# Fitting a nanobody to a helical site on a DUF4180 protein

The target, a DUF4180 domain-containing protein from Actinomycetes, offers a mostly helical site where leucines, a methionine and alanines lie among charged and amide side chains. A binder must cover the greasy patches while accommodating polar groups that would otherwise be surrounded by water. Every structure and effect described here is a prediction, and no binding measurements are involved.

Target sequence: MADVLEERAGVPVLVCDPAGPPVATTEQALDLIGGAAWGGAQVVALPAERLDPSFFALGTRFAGDVMQKFVNYRLRLVVVGDISAHLAASGALRALVAESNRHEHIWFVPDLAALDARLAA

Starting nanobody: QVQLQESGGGLVQAGGSLRLSCAVSGISVSSNFMYWYRQAPGKQRELVAIIALFGSTDYADSAKGRFTISRDNTKNTVYLQMDNLKPEDTAVYYCNANWGNSDYWGQGTQVTVSS

Co-folded model of the target and the binder:
């Protein structure tokens, strides 16, 4: 299965395949961003399991580097899936997720249905 | 053009406090991850504190409970409040941001903690 550009609640969303290649470096994130932008996506729905675990450890800078690229390219990022193990391990991550979810550019949602509900609101 | 300029360093006795400032131009502190690093003589530059896009924070183990990163979006400035300072906190402190595929660093401000 490949990443698929879909209209969801009137928004062009690149729905990334959980089985797709990992996003473990800023170069891999830029490749995804470039493909998404070229295809006309406004939102990238990226399964949490494609992100290297270092994304969820803020001290590695990986989350900062990736999220900053999405902001710079004016492309919204939605991390989709169960990240409860990461949240249990890090109060800093819990705070980041809560703050991000109060804004529009970067979201963490449990599944695509939750994404749809937020986009429709 | 992105510029970062640190200030507020100085000499302080152990147990004391300092507040560092990083004045930022060319980018908004409210839409960027902002970082504080430090570098002691003969050592590698190390991460001290992070403030994320929307204000959440994280710290190196050596800084937890003693240092607080914050920002003022109207002044476009990032702060590092350093309390209960120890001689091992002696270092040049740097403010850092990544923007447009480049890392930007300030010139640094010296913090010296005497016993």
């Amino acid at each position: 299965m490949a990443d698929v550009l879909e209209e969801r609640a009137g928004v062009p969303v690149l729905v990334c395949d959980p089985a797709g290649p990992p996003v473990a470096t800023t170069e891999q994130a830029l490749d995804l961003i470039g493909g998404a932008a070229w295809g006309g996506a406004q939102v990238v729905a990226l399964p949490a399991e494609r992100l290297d675990p270092s994304f969820f450890a803020l001290g590695t800078r990986f989350a900062g580097d990736v999220m900053q690229k999405f902001v710079n390219y004016r492309l919204r990022l939605v991390v989709v899936g169960d990240i409860s193990a990461h949240l249990a391990a890090s109060g800093a991550l819990r705070a980041l997720v809560a703050e991000s979810n109060r804004h529009e550019h970067i979201w963490f949602v449990p599944d695509l249905a939750a994404l749809d509900a937020r986009l429709a609101a | 053009q992105v510029q970062l300029q640190e200030s507020g360093g100085g000499l302080v006795q152990a147990g004391g406090s300092l507040r560092l400032s990083c004045a930022v131009s060319g980018i908004s502190v409210s839409s960027n991850f902002m970082y504080w690093y430090r570098q002691a003589p003969g050592k590698q530059r190390e991460l001290v504190a992070i403030i994320a896009l929307f204000g959440s924070t994280d710290y190196a183990d050596s800084a937890k409970g003693r240092f607080t990163i914050s920002r003022d979006n109207t002044k476009n400035t990032v702060y590092l409040q350093m309390d209960n300072l120890k001689p091992e906190d002696t270092a040049v402190y740097y403010c850092n941001a990544n923007w447009g595929n480049s890392d930007y660093w300030g010139q640094g401000t010296q913090v010296t903690v005497s016993s």

Numbering runs sequentially along each chain and follows no antibody scheme. Each design makes replacements in the parent, the best nanobody so far, and is compared with it.

## 1. G100F

For the G100F variant, predicted binding strength grows greatly. In the binder's CDR3, G100 only grazes target N72. Phenylalanine rests against N72 and Y73, while its backbone hydrogen-bonds to target K69 and N72. The ring probably covers surface that glycine leaves bare and may steady the loop. This design becomes the parent.

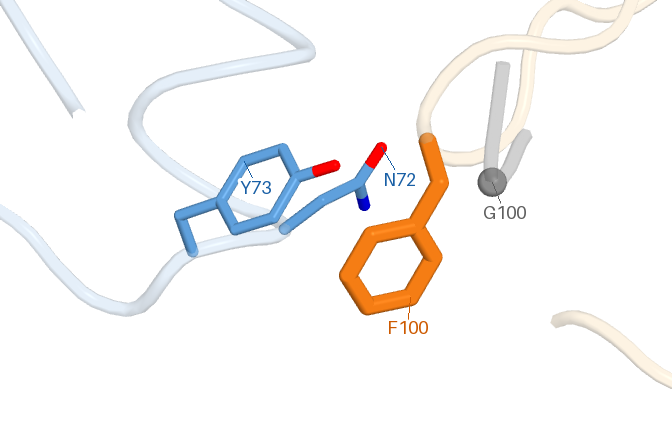
G100F beside target N72 and Y73, with the old side chain gray, the new one orange and target residues blue. These views use one predicted model apiece and draw its polar contacts as dashes; the discussion ignores those that don't recur across predictions.

## 2. N32K + F100Q

The N32K + F100Q change is predicted to hurt binding. In CDR1, lysine still touches target Q68 but lacks asparagine's hydrogen bond. Glutamine at 100 merely brushes target N72, giving up the ring's packing and the backbone bonds. Binder D58 also leaves target L58. Either replacement could be responsible, and neither is kept.

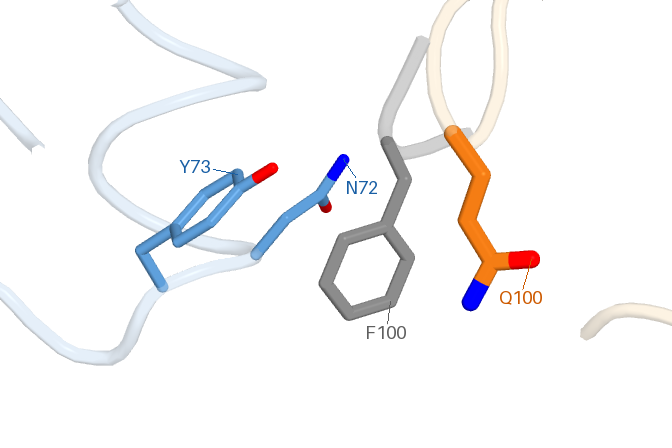
F100Q with target N72 and Y73.

## 3. S56E

If S56E is made, binding to the target is likely to be poorer. In CDR2, S56 touches target A95. Glutamate also reaches L96 and E99, but brings its negative charge close to that of E99, while binder L53 loses target M67 and V71. Repulsion plausibly outweighs the added contact, and serine stays.

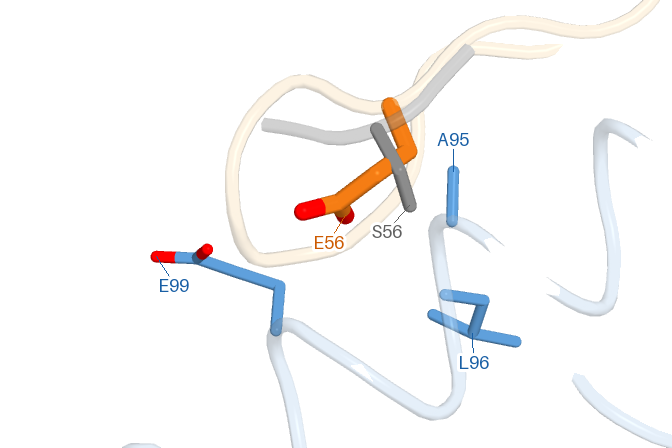
S56E with target A95, L96 and E99.

## 4. N32H

For the N32H variant, computed binding strength shrinks sharply. Binder N32 lies against target Q68 and hydrogen-bonds to it, whereas the histidine variant cannot be placed reliably on the target. A rigid ring may fit badly here, though no contacts are available to confirm this. The parent stands.

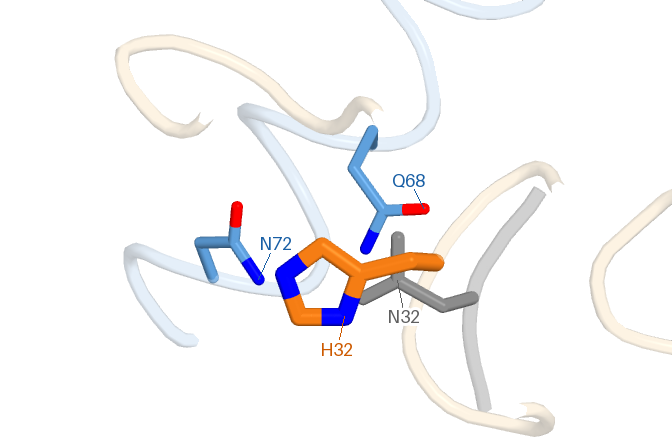
N32H laid onto the parent's pose, with target Q68 and N72.

## 5. F54Y + W99Y

The F54Y + W99Y change helps predicted binding. Tyrosine at 54 in CDR2 keeps phenylalanine's contacts with target E99, S100 and H103, and tyrosine at 99 in CDR3 keeps tryptophan's contact with target N72. Binder S56 gains a backbone hydrogen bond to E99, while binder L53 loses target M67 and binder N101 loses its bond to target K69.

Tyrosine's hydroxyl may suit these polar surroundings, but the contacts do not clearly explain the gain or assign it to either replacement. Both pass into the new parent.

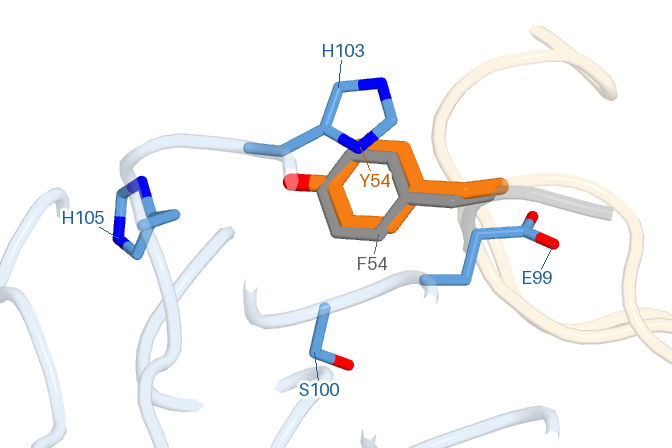
F54Y with target E99, S100, H103 and H105.

## 6. Y35L + G55H

If Y35L + G55H is made, binding is likely to be much poorer. In the parent, Y35 of CDR1 lies against target R61, and the backbone of G55 in CDR2 hydrogen-bonds to target E99. The variant has no dependable pose. Losing the ring or crowding the glycine position could each be the cause, and both replacements are dropped.

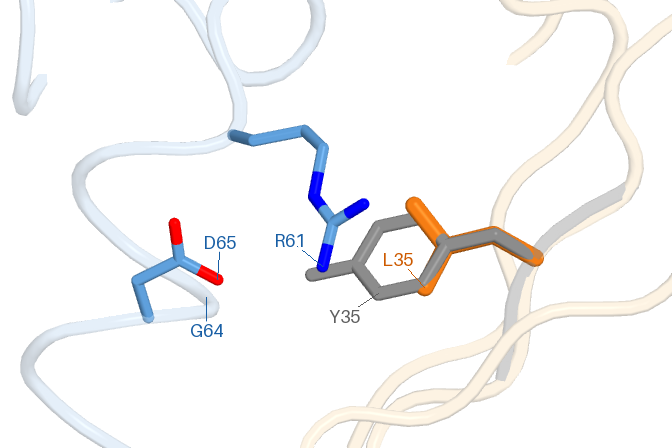
Y35L laid onto the parent's pose, with target R61, G64 and D65.

## 7. Y54N + N98W

For the Y54N + N98W variant, predicted binding strength falls steeply. Asparagine removes the ring that covers target E99, S100 and H103. Tryptophan adds bulk in CDR3, where N98 only skims target R61, D65, Q68 and K69. The modelled complex is too uncertain to separate these effects, so the parent remains.

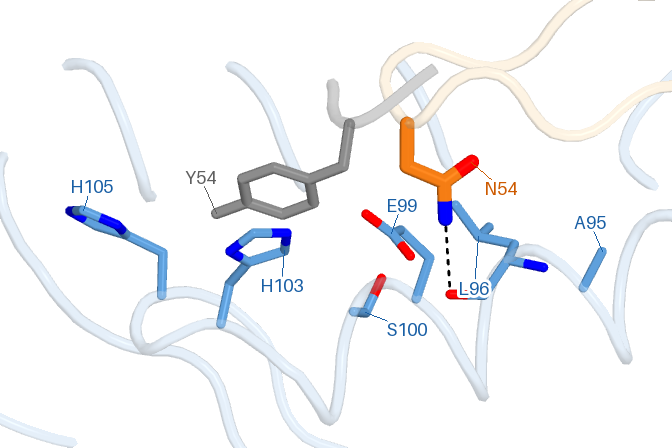
Y54N with target residues including E99, S100 and H103.

## 8. N32S

The N32S change is neutral for predicted binding. Serine gives up the hydrogen bond to target Q68 and hardly reaches it, while binder L53 regains target M67. That bond therefore seems dispensable, which suggests that histidine's difficulty lies in its bulk or shape. The parent keeps N32.

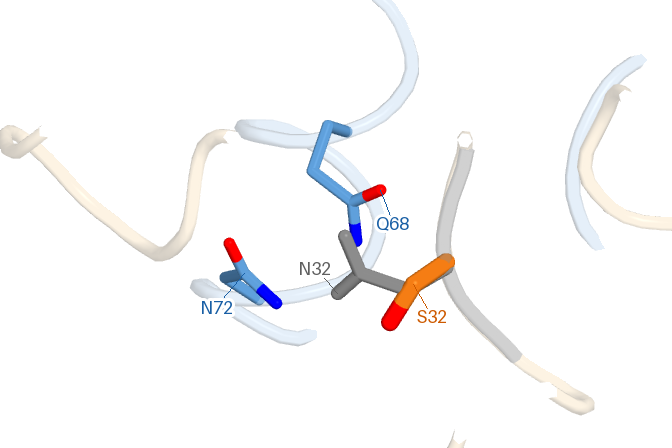
N32S with target Q68 and N72.

## 9. F33W + N98D

If F33W + N98D is made, binding is likely to be comparable. In CDR1, tryptophan retains phenylalanine's contacts with target G64 and M67 and the backbone bond to Q68, and spreads over A63, Q68 and L96. Aspartate at 98 forms a salt bridge with target K69 but sits near the negative D65. Attraction and repulsion may offset each other, and neither replacement is adopted.

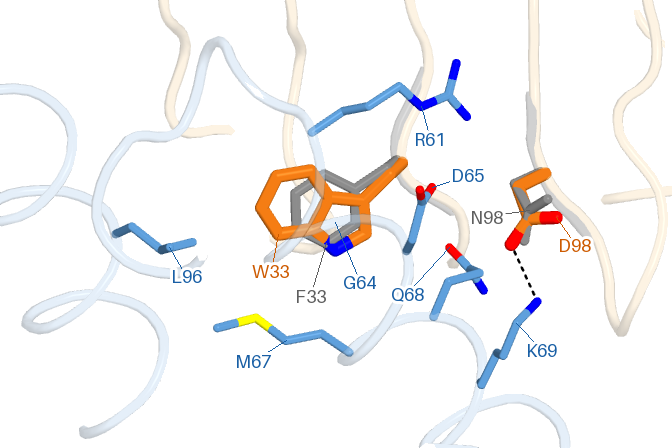
F33W + N98D with target residues including G64, D65, M67, K69 and L96.

## 10. I50V + N98R

For the I50V + N98R variant, expected binding strength shrinks greatly. In CDR2, valine is one carbon smaller than isoleucine and loses steady contact with target L58. Arginine at 98 forms a salt bridge with target D65 but approaches the positive R61. Binder S56 loses its bond to target E99, although binder L53 regains target M67. Lost packing, repulsion or both may be at work, and the parent is unchanged.

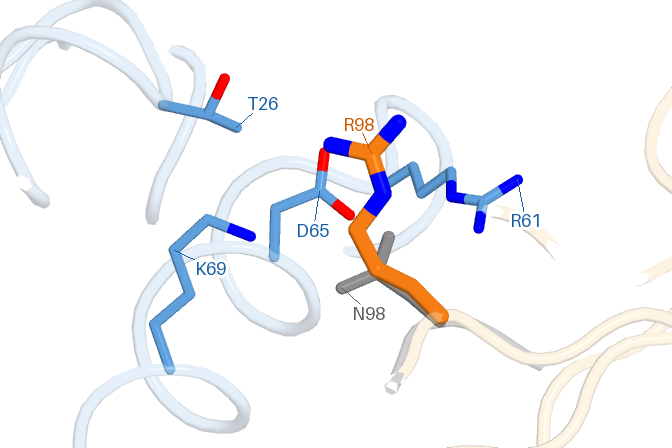
N98R with target T26, R61, D65 and K69.

## 11. F33W + N98E

The F33W + N98E change leaves predicted binding about the same. Tryptophan again adds contact with target A63, Q68 and L96, while binder Y54 slips off target S100. Glutamate, like aspartate, pairs with target K69 and lies close to D65, so a longer side chain does not escape the like charge. Neither replacement is carried forward.

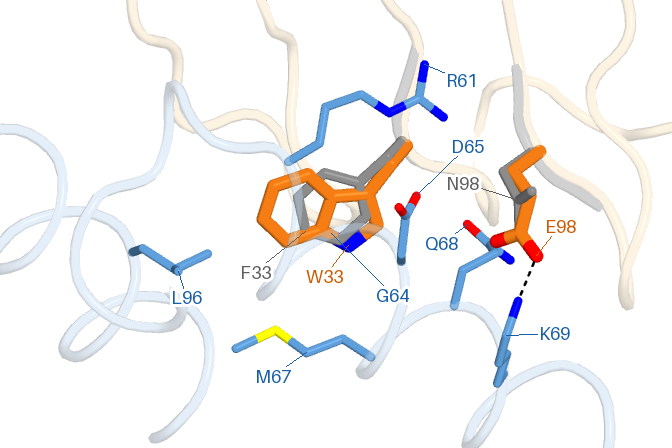
F33W + N98E with target residues including G64, D65, M67, K69 and L96.

## 12. S31D + Y35L

If S31D + Y35L is made, binding is likely to be far poorer. In the parent's CDR1, S31 bonds to target Q68 through its backbone and Y35 meets target R61. The variant finds no trustworthy placement and is set aside. Y35L has now appeared in two such designs, making it a suspect, though aspartate may contribute.

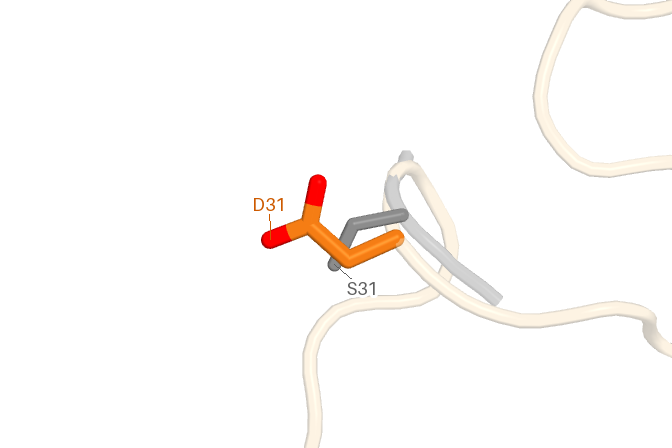
S31D, with no target residue near enough to be drawn.

## 13. S31H + F100M

For the S31H + F100M variant, modelled binding strength declines. Histidine preserves the backbone bond from position 31 to target Q68. Methionine still touches target N72 and Y73 and bonds to K69, but the backbone bond to N72 disappears. A flexible chain may support the loop less well than a ring, although histidine's share is unknown. The parent stays.

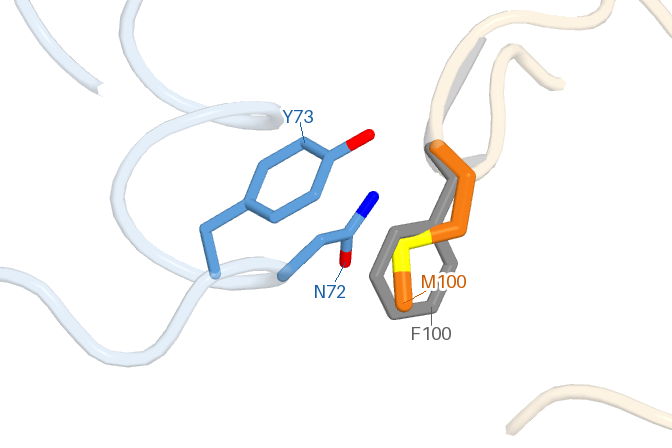
F100M with target N72 and Y73.

## 14. Y54D

The Y54D change is predicted to hurt binding severely. Aspartate hydrogen-bonds to the side chain and backbone of target S100 and still touches E99, but no longer reaches H103. Binder S56 also loses its bond to E99. The new bonds apparently cannot repay the loss of a broad ring, especially with a carboxylate beside an acidic residue. Tyrosine is retained.

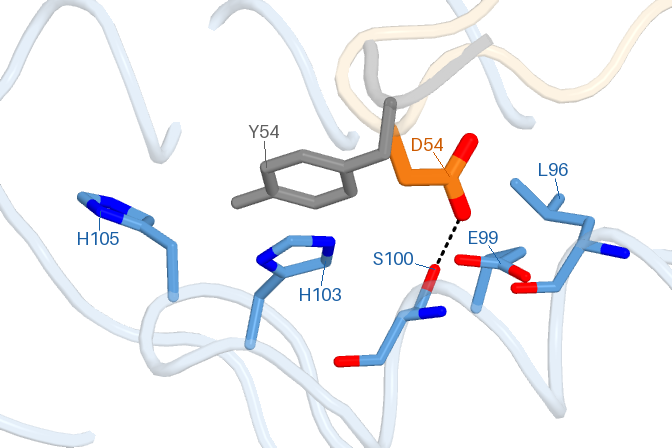
Y54D with target residues including E99, S100 and H103.

## 15. S31A + F100Y

If S31A + F100Y is made, binding is likely to be similar. Alanine keeps the backbone bond to target Q68, which needs no serine hydroxyl. Tyrosine preserves all of phenylalanine's contacts and adds a hydrogen bond to the backbone of target N72. Either ring appears to suit this spot, but the pair offers no clear advantage and is not adopted.

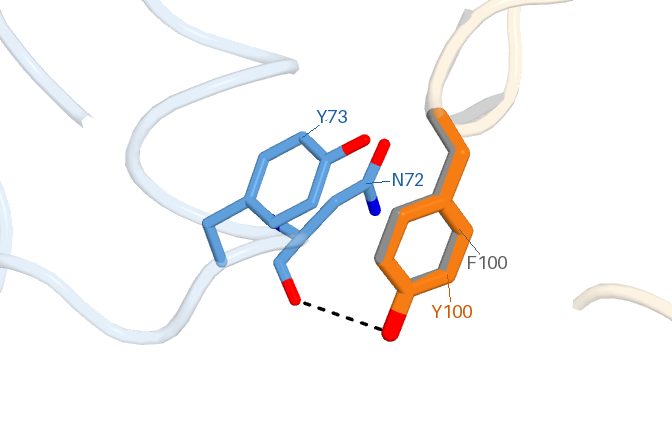
F100Y with target N72 and Y73.

## 16. F100G

For the F100G variant, predicted binding strength drops sharply. Glycine retains the backbone bond to target K69 but loses the bond to N72 and the packing against N72 and Y73. Binder N101 also loses its hydrogen bond to Y73. This reversal supports the importance of the ring, which stays.

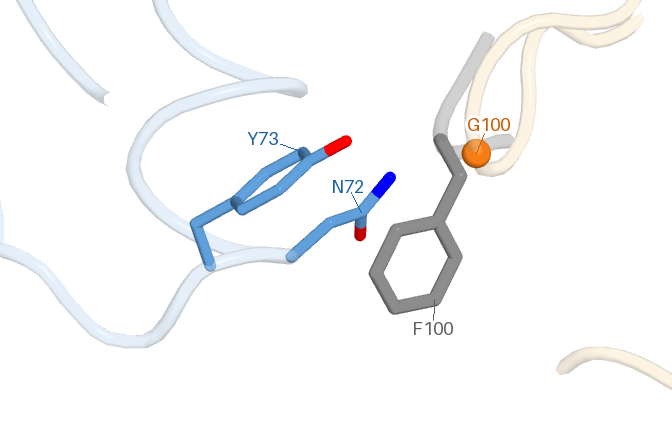
F100G with target N72 and Y73.

## 17. N98Q

The N98Q change is neutral for computed binding. Glutamine reaches further than asparagine, lying against target D65 and hydrogen-bonding to both D65 and K69. These bonds may only replace those the charged groups already make with water. The parent keeps N98.

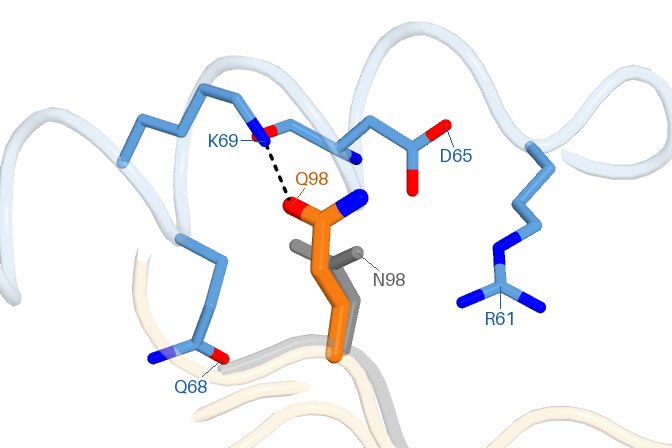
N98Q with target R61, D65, Q68 and K69.

## 18. Y35K

If Y35K is made, binding is likely to be much poorer. Binder Y35 rests against target R61, and with lysine no convincing pose emerges. Aromatic rings pair well with arginine, whereas lysine would bring a like charge. Leucine also lacks a ring, so its loss could explain all three variants here. Y35 remains.

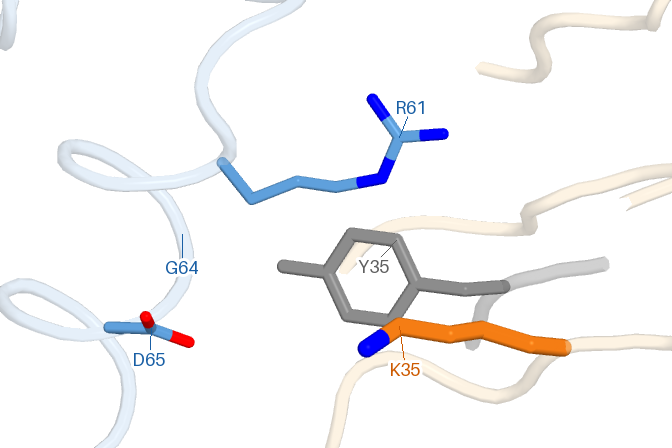
Y35K with target R61, G64 and D65.

## What this target wants from a binder

The best nanobody is design 5, carrying F54Y + W99Y + G100F. It is predicted to bind far better than the starting nanobody, and its interface is modelled with confidence.

Final sequence: QVQLQESGGGLVQAGGSLRLSCAVSGISVSSNFMYWYRQAPGKQRELVAIIALYGSTDYADSAKGRFTISRDNTKNTVYLQMDNLKPEDTAVYYCNANYFNSDYWGQGTQVTVSS

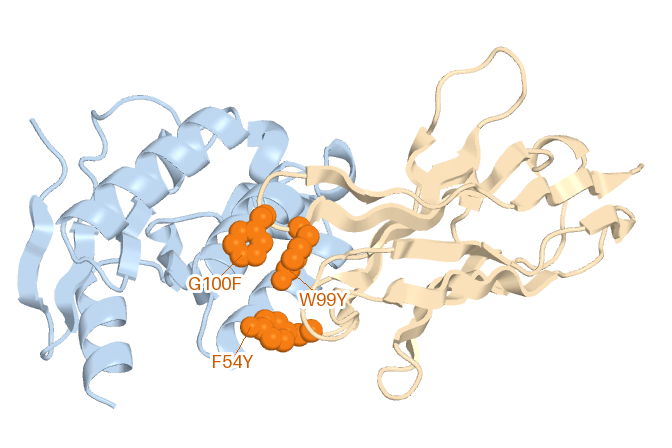
The final complex, with the target pale blue, the binder pale orange and side chains that differ from the start as orange spheres.

The predictions favor aromatic side chains at three binder positions: phenylalanine or tyrosine at 100 against target N72 and Y73, a ring at 54 across target E99, S100 and H103, and tyrosine at 35 against target R61. Tyrosines at 54 and 99 are favored as a pair.

Other modelled contacts are worth preserving, though their individual contributions are not isolated. Binder Y37, N96 and D103 surround target R61 with hydrogen bonds and a salt bridge. Binder F33 covers target G64 and M67, I50 meets target L58, and the backbones of binder residues 31 and 33 hold target Q68.

The predictions favor a small polar residue at 32 and argue against histidine there, against acids at 54 or 56 near target E99, and against removing the three key rings. Position 98 tolerates amides, and acids in combination with F33W, without predicted gain. At this site, extra hydrogen bonds and salt bridges appear less valuable than well-placed aromatic packing.